The nanobody in this document covers a mixed surface on UPF0235 protein GXY02_03690, a protein from an Actinomycetota bacterium (the chain used may be one domain of it). Part of that surface is strongly basic, with several arginines on a helix near the end of the chain and another on a loop. Beside them lie a glutamate and a glutamine on a second helix, and a greasy patch made by a strand and the chain's last residues. A binder here has to offer acid to the arginines, polar groups to the glutamate and carbon-rich side chains to the patch. The structures and the binding outcomes described here were all computed, and none was measured.

Target sequence: MTQTRDGGLSLAVWVTPGAQRSALAGVVDGRLRVRLAAPPVEGRANAELVRFVAQELRVTPRAVSLSAGGRSRRKLLHVAGVTLDDARRRLGL

Starting nanobody sequence: QVQLQESGGGLVQAGGSLRLSCAASGRTISDYVMGWYRQAPGKERELVATITFSGSTLYADSVRGRFTIARDNAKNTVYLQMNSLNPEDTAVYYCNARDYPPPGGRGSDYWGQGTQVTVSS

Numbering runs sequentially along each chain, so the nanobody numbers do not follow an antibody scheme. In the starting model, CDR1 placed D31 in a salt bridge with target R58 and V33 against target R90. CDR2 ran along the glutamate and the greasy patch: T52 and S54 hydrogen-bonded to target E56, T50 and S56 to the backbone of target G92 and L24, F53 packed on target Q55 and R58, and L58 on target G26 and L93. In CDR3, D109 formed a salt bridge with target R89, Y100 packed on target R58 and R90, and R98 hydrogen-bonded to the backbone of target R89 and L93. Each round below was compared with the incumbent, the best design up to that point.

The first round made one replacement in CDR1, V33P. In the V33P variant, the binder's predicted hold on the target was much weaker, and the starting design remained the incumbent. V33 had been resting on target R90. With proline there, the model no longer placed the nanobody reliably, so there were no new contacts to read. Proline is less free to bend than valine, which may have disturbed the loop, though the model could not show this.

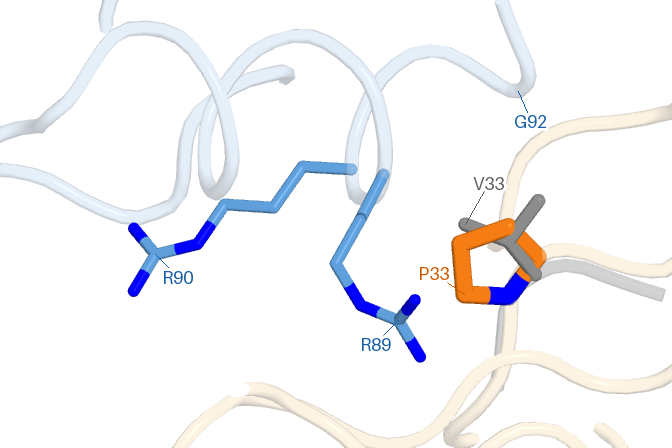
V33P in CDR1, with the old side chain in gray, the new one in orange and target residues R89, R90 and G92 in blue. These views use one predicted model apiece and draw its polar contacts as dashes; the text follows the consensus of the predictions, so the two can differ.

The next round paired two CDR2 replacements, T52S and F53R. In their presence, predicted binding to the target appeared greatly diminished, and the incumbent stayed. T52 had hydrogen-bonded to target E56 and packed on target L91, while F53 had lain against target Q55 and R58. No trustworthy placement came out for the variant. Putting an arginine where it would face target R58 probably invited repulsion between like charges, but the pair was tested together and the blame cannot be divided.

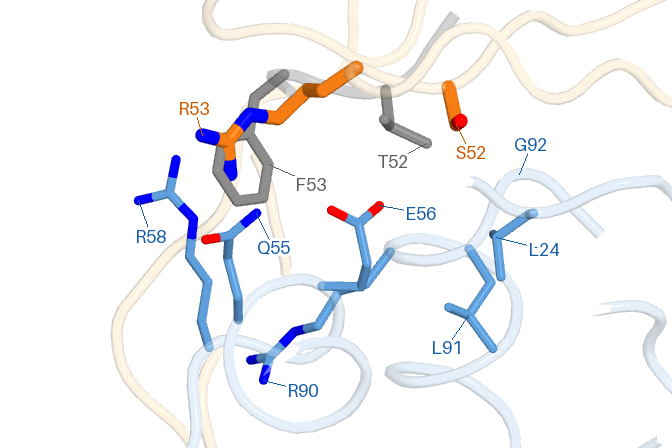
T52S and F53R in CDR2, near target residues E56, L91, Q55 and R58.

T52 was changed again in the following round, this time to lysine, alongside a CDR3 replacement: T52K and G107Q. The predicted affinity conferred by the pair trailed that of the incumbent by a wide margin, so the pair was dropped. T52 had the same two partners as before, target E56 and L91, and G107 made only marginal contact with target R89. The model again gave no dependable arrangement. A lysine could in principle pair with the glutamate, but it is much bulkier than threonine, and that may have been too much for the space; G107Q may equally have contributed.

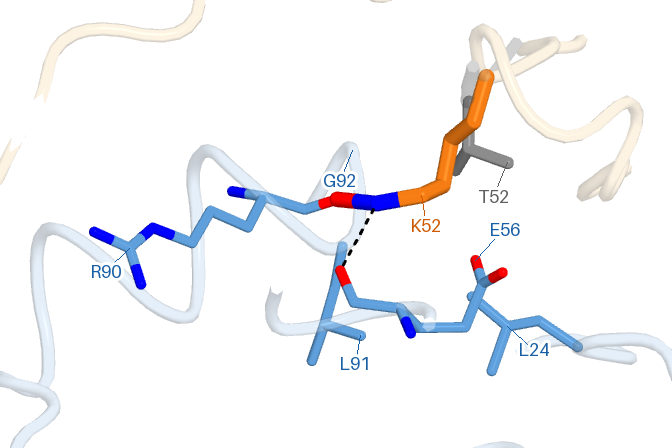
T52K in CDR2, beside target residues E56 and L91.

Another round joined CDR1 and CDR2 with V33Y and L58I. In this variant, the binder's hold on the target was predicted to be far weaker, and the incumbent was kept. V33 packed on target R90, and L58 on target G26 and L93. Once more the complex could not be placed with confidence. Tyrosine is much larger than valine and may not have fitted against the arginine, whereas leucine to isoleucine is only a change of shape. Still, the round did not separate the two.

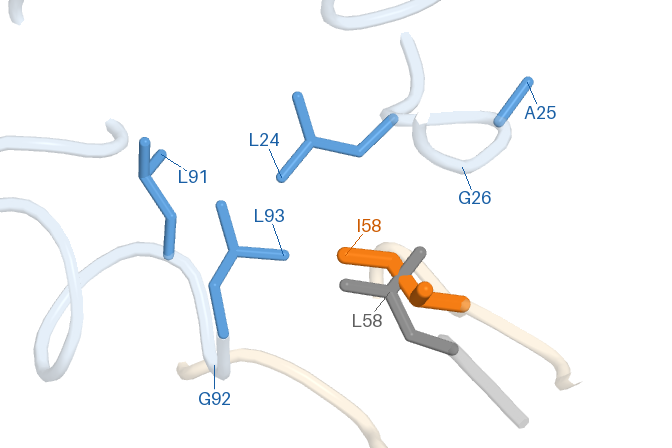
L58I in CDR2, near target residues G26 and L93.

T57A, also in CDR2, was tried alone. In its presence, predicted binding to the target appeared enhanced, and the design carrying A57 became the new incumbent. T57 sat at the margin of the interface, only grazing target L24, and A57 did the same. Threonine's hydroxyl had no recorded partner on the target, so little was likely lost by removing it. Why the change should help, and not merely do no harm, the contacts do not say.

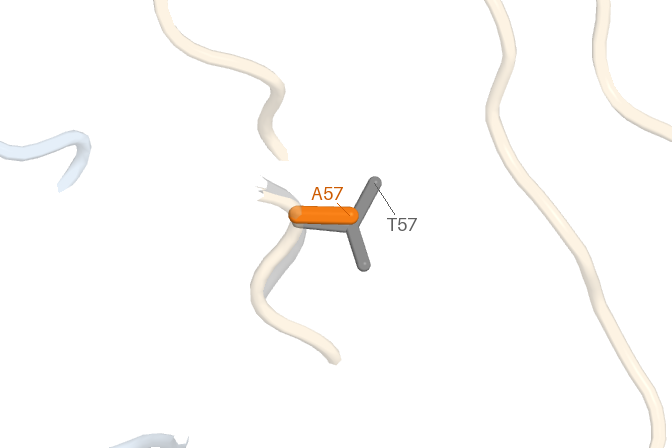
T57A in CDR2, where no target residue is close enough to be drawn.

Near the end of CDR3, D109E kept the negative charge and lengthened the side chain. The predicted affinity it conferred trailed that of the incumbent by a large margin, and D109 was retained. D109 had held target R89 in a salt bridge; E109 merely brushed against that arginine. The close approach of the binder's R98 to the same arginine, two like charges, also disappeared, which did not make up for the loss. The likely reason is size: the longer acid no longer fitted the same pairing.

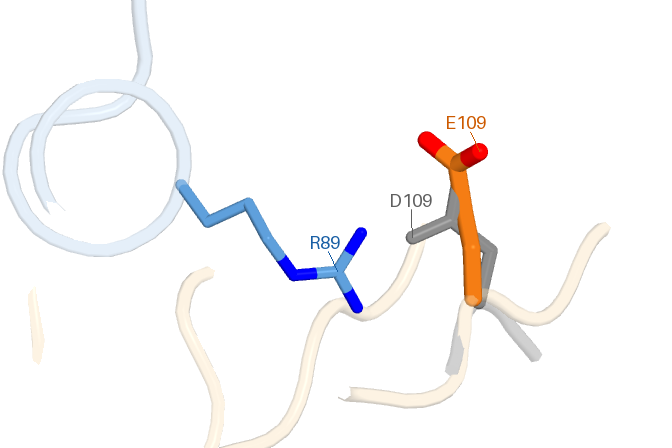
D109E in CDR3, beside target residue R89.

G55E in CDR2 and G105Y in CDR3 were introduced together. In this double variant, the binder's hold on the target was predicted to be weaker, and neither replacement was kept. G55 touched target R21 only lightly, and so did E55, although a glutamate beside an arginine might have been expected to form a charge pair. Position 105 had no steady partner on the target before or after. R98 also moved out of its close approach to target R89. None of this clearly explains the result, and the two replacements cannot be told apart.

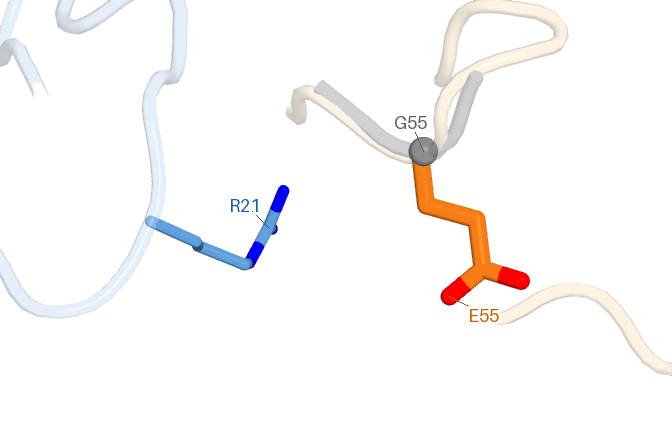
G55E in CDR2, near target residue R21.

S56A took a single hydroxyl out of CDR2. In its presence, predicted binding to the target appeared greatly diminished, and the incumbent kept its serine. S56 had hydrogen-bonded to the backbone of target L24 and to the side chain of target E56, while also packing on L24. A56 kept only the packing. Here the contacts offer a simple reading: alanine is almost as small as serine but cannot hydrogen-bond through its side chain, so the lost polar contacts probably account for the drop.

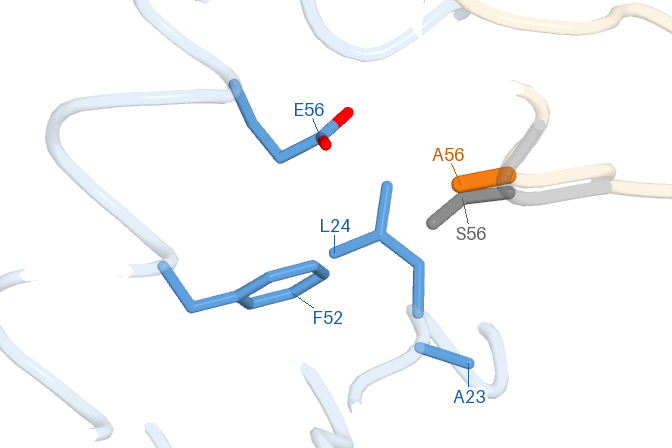
S56A in CDR2, beside target residues L24 and E56.

L58F swapped one greasy side chain of CDR2 for a larger, aromatic one. The predicted affinity it conferred trailed that of the incumbent, and L58 stayed. In the incumbent, L58 nestled against target L24, A25 and L93. F58 kept its contact with L93 but lost the two strand residues. Both side chains are hydrophobic, so size is the likelier problem: the ring seems too large to settle into the patch that leucine filled.

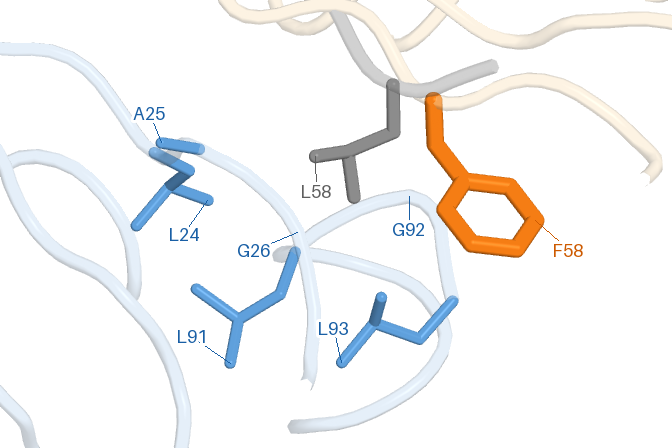
L58F in CDR2, near target residues L24, A25 and L93.

G105D added a negative charge to the middle of CDR3. In this variant, the binder's hold on the target was predicted to be weaker, and the glycine was kept. G105 had no steady contact with the target, and D105 only just reached target D86. That neighbor is also acidic, so the new charge probably met mild repulsion instead of a partner.

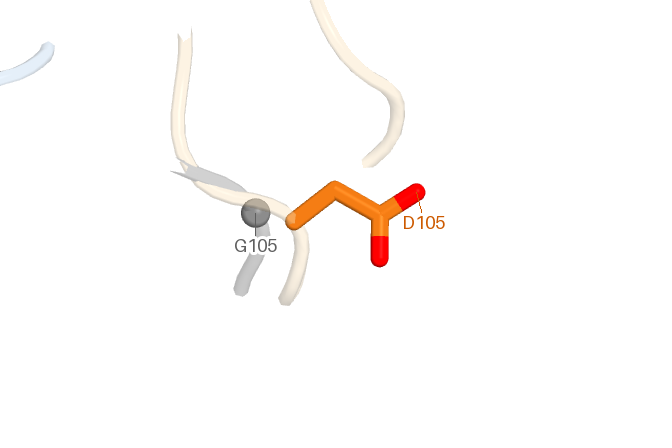
G105D in CDR3, where no target residue is close enough to be drawn.

D99P fell between R98 and Y100 in CDR3. In its presence, predicted binding to the target appeared enhanced, and P99 joined A57 in the incumbent. Neither D99 nor P99 did more than skim target R89. The changes were next door and further along: R98 gained packing on target G92, while S108 lost its backbone hydrogen bond to R89. With one contact gained and another lost, and an acid removed from beside an arginine, the contacts leave the improvement largely unexplained.

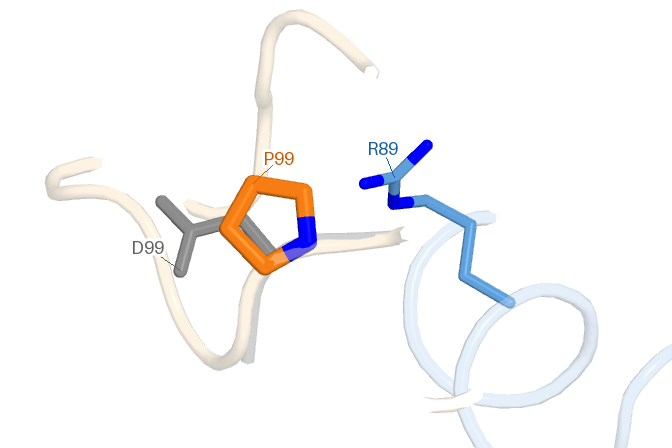
D99P in CDR3, beside target residue R89.

S54N in CDR2 came with Y100W in CDR3. The predicted affinity conferred by the two fell far short of the incumbent's, and both were discarded. On paper N54 did more than S54: the serine hydrogen-bonded to target E56, while the asparagine bonded to both E56 and Q55 and packed on them as well. W100 lay on target R58 and R90 just as Y100 had. The listed contacts therefore do not explain the fall. Both new side chains are larger, and crowding is possible, but which one did the harm is unknown.

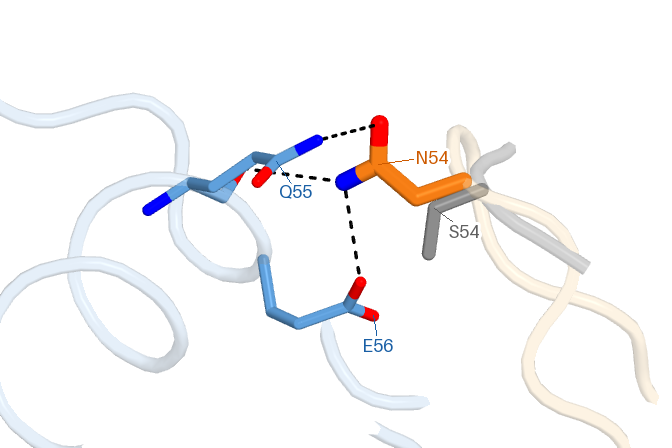
S54N in CDR2, near target residues Q55 and E56.

D109 was tested a second time with D109T, which removed the charge altogether. In this variant, the binder's hold on the target was predicted to be much weaker, and the aspartate remained. D109's salt bridge with target R89 vanished, and T109 found no steady contact in its place. Elsewhere, F53 came away from target Q55 and L58 from target G26. Threonine is uncharged, so it could not replace the acid facing the arginine, which is probably the main cost.

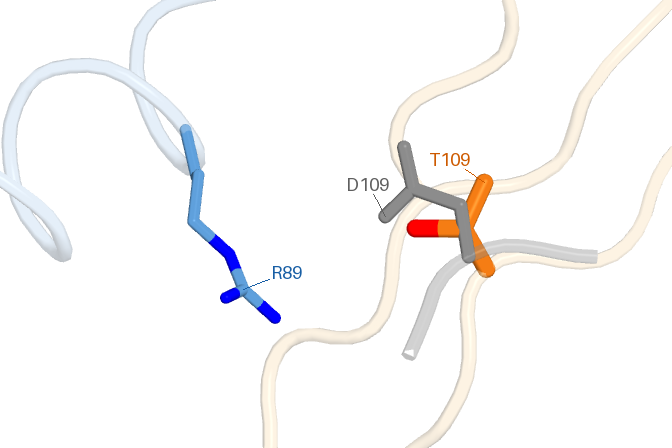
D109T in CDR3, beside target residue R89.

G55P in CDR2 was combined with G107A in CDR3. In their presence, predicted binding to the target appeared enhanced, and both entered the incumbent alongside A57 and P99. G55 had only grazed target R21, whereas P55 made a hydrogen bond to it through its own backbone. Position 107 had slight contact with target R89 before and after. The new bond to R21 may be part of the gain, but the pair was not split, so A107 could also have helped.

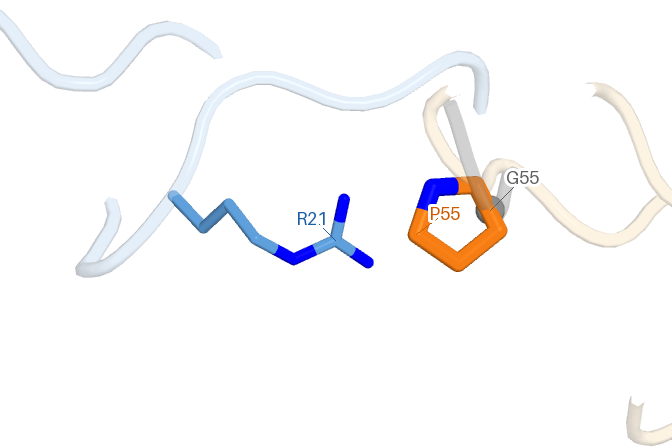
G55P in CDR2, near target residue R21.

F53P replaced the aromatic residue at the tip of CDR2. The predicted affinity it conferred about equaled that of the incumbent, which was left unchanged. F53 had packed on target Q55, E56 and R58, and P53 kept only a faint touch on R58. Losing that much contact for so little effect suggests that the ring contributed less than its surroundings implied, perhaps because its neighbors on the target are polar or charged and not greasy.

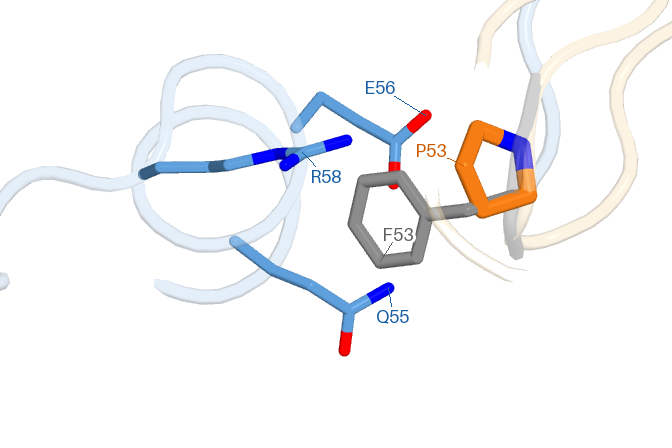
F53P in CDR2, beside target residues Q55, E56 and R58.

P55D revisited the proline at position 55. In this variant, the binder's hold on the target was predicted to be weaker, and P55 stayed. Both residues made the same backbone hydrogen bond to target R21. An aspartate close to an arginine might have been expected to help through its charge, yet no salt bridge appeared. The contacts do not explain the loss, though they do show that this hydrogen bond alone did not secure the better result.

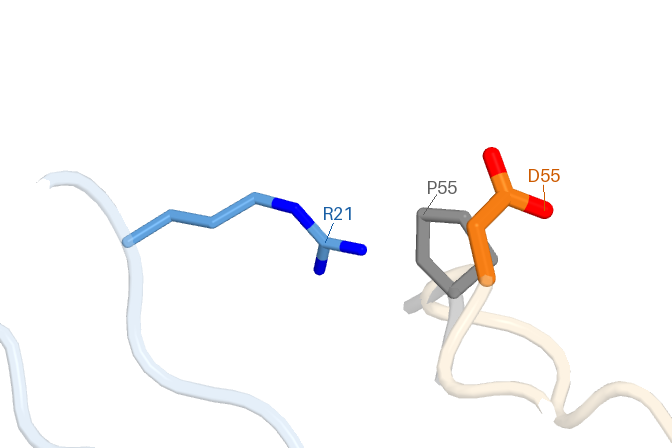
P55D in CDR2, near target residue R21.

S54Y put a large aromatic side chain in place of a small polar one in CDR2. In its presence, predicted binding to the target appeared greatly diminished, and S54 was kept. S54's hydrogen bond to target E56 was gone; Y54 packed on target Q55 instead, and F53 lost its packing on both Q55 and E56. The tyrosine was probably too bulky for the place, pushing into space its neighbor had used.

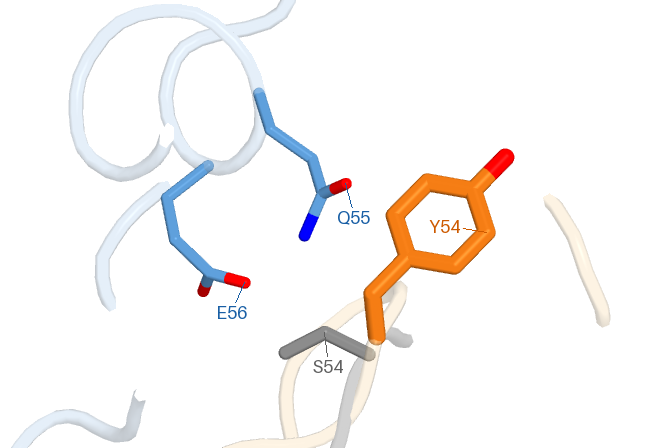
S54Y in CDR2, beside target residues Q55 and E56.

That was the last round. The best design overall was the incumbent from the G55P and G107A round, which carries G55P, T57A, D99P and G107A and is predicted to bind far better than the starting nanobody.

Best nanobody sequence: QVQLQESGGGLVQAGGSLRLSCAASGRTISDYVMGWYRQAPGKERELVATITFSPSALYADSVRGRFTIARDNAKNTVYLQMNSLNPEDTAVYYCNARPYPPPGGRASDYWGQGTQVTVSS

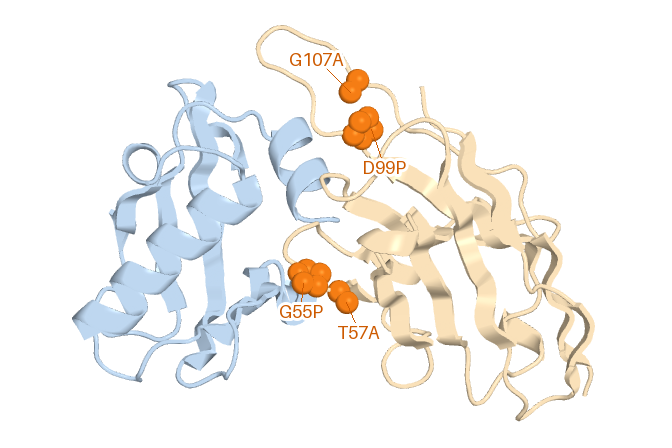
The whole complex, with the target in pale blue, the nanobody in pale orange and the side chains that differ from the starting design as orange spheres.

For this target, the predictions favor an aspartate at 109 above all. It faces target R89, and neither a longer acid nor an uncharged residue served in its place. They also favor small, hydrogen-bonding side chains along CDR2. S56 needs its hydroxyl for target L24 and E56, and S54 is best kept small beside E56, since tyrosine alone was costly; asparagine was only tried with Y100W. T52 reaches the same glutamate and did badly as serine or lysine, but always with a second replacement.

At 58, leucine suits the greasy patch of L24, A25 and L93 better than phenylalanine does; isoleucine was never tested alone. V33 against target R90 should not become proline, and tyrosine there remains doubtful. Position 53 is more forgiving, since proline did about as well as phenylalanine, though arginine came out badly in company with T52S.

At the edges, alanine at 57 and proline at 99 are favored, for reasons the contacts do not reveal. Proline at 55 looks better than aspartate, while its advantage over glycine was seen only together with G107A. An acid at 105 is best avoided. T50, R98 and Y100 also hold much of the modelled interface, but none was tested on its own, so keeping them is the cautious choice and not a demonstrated need.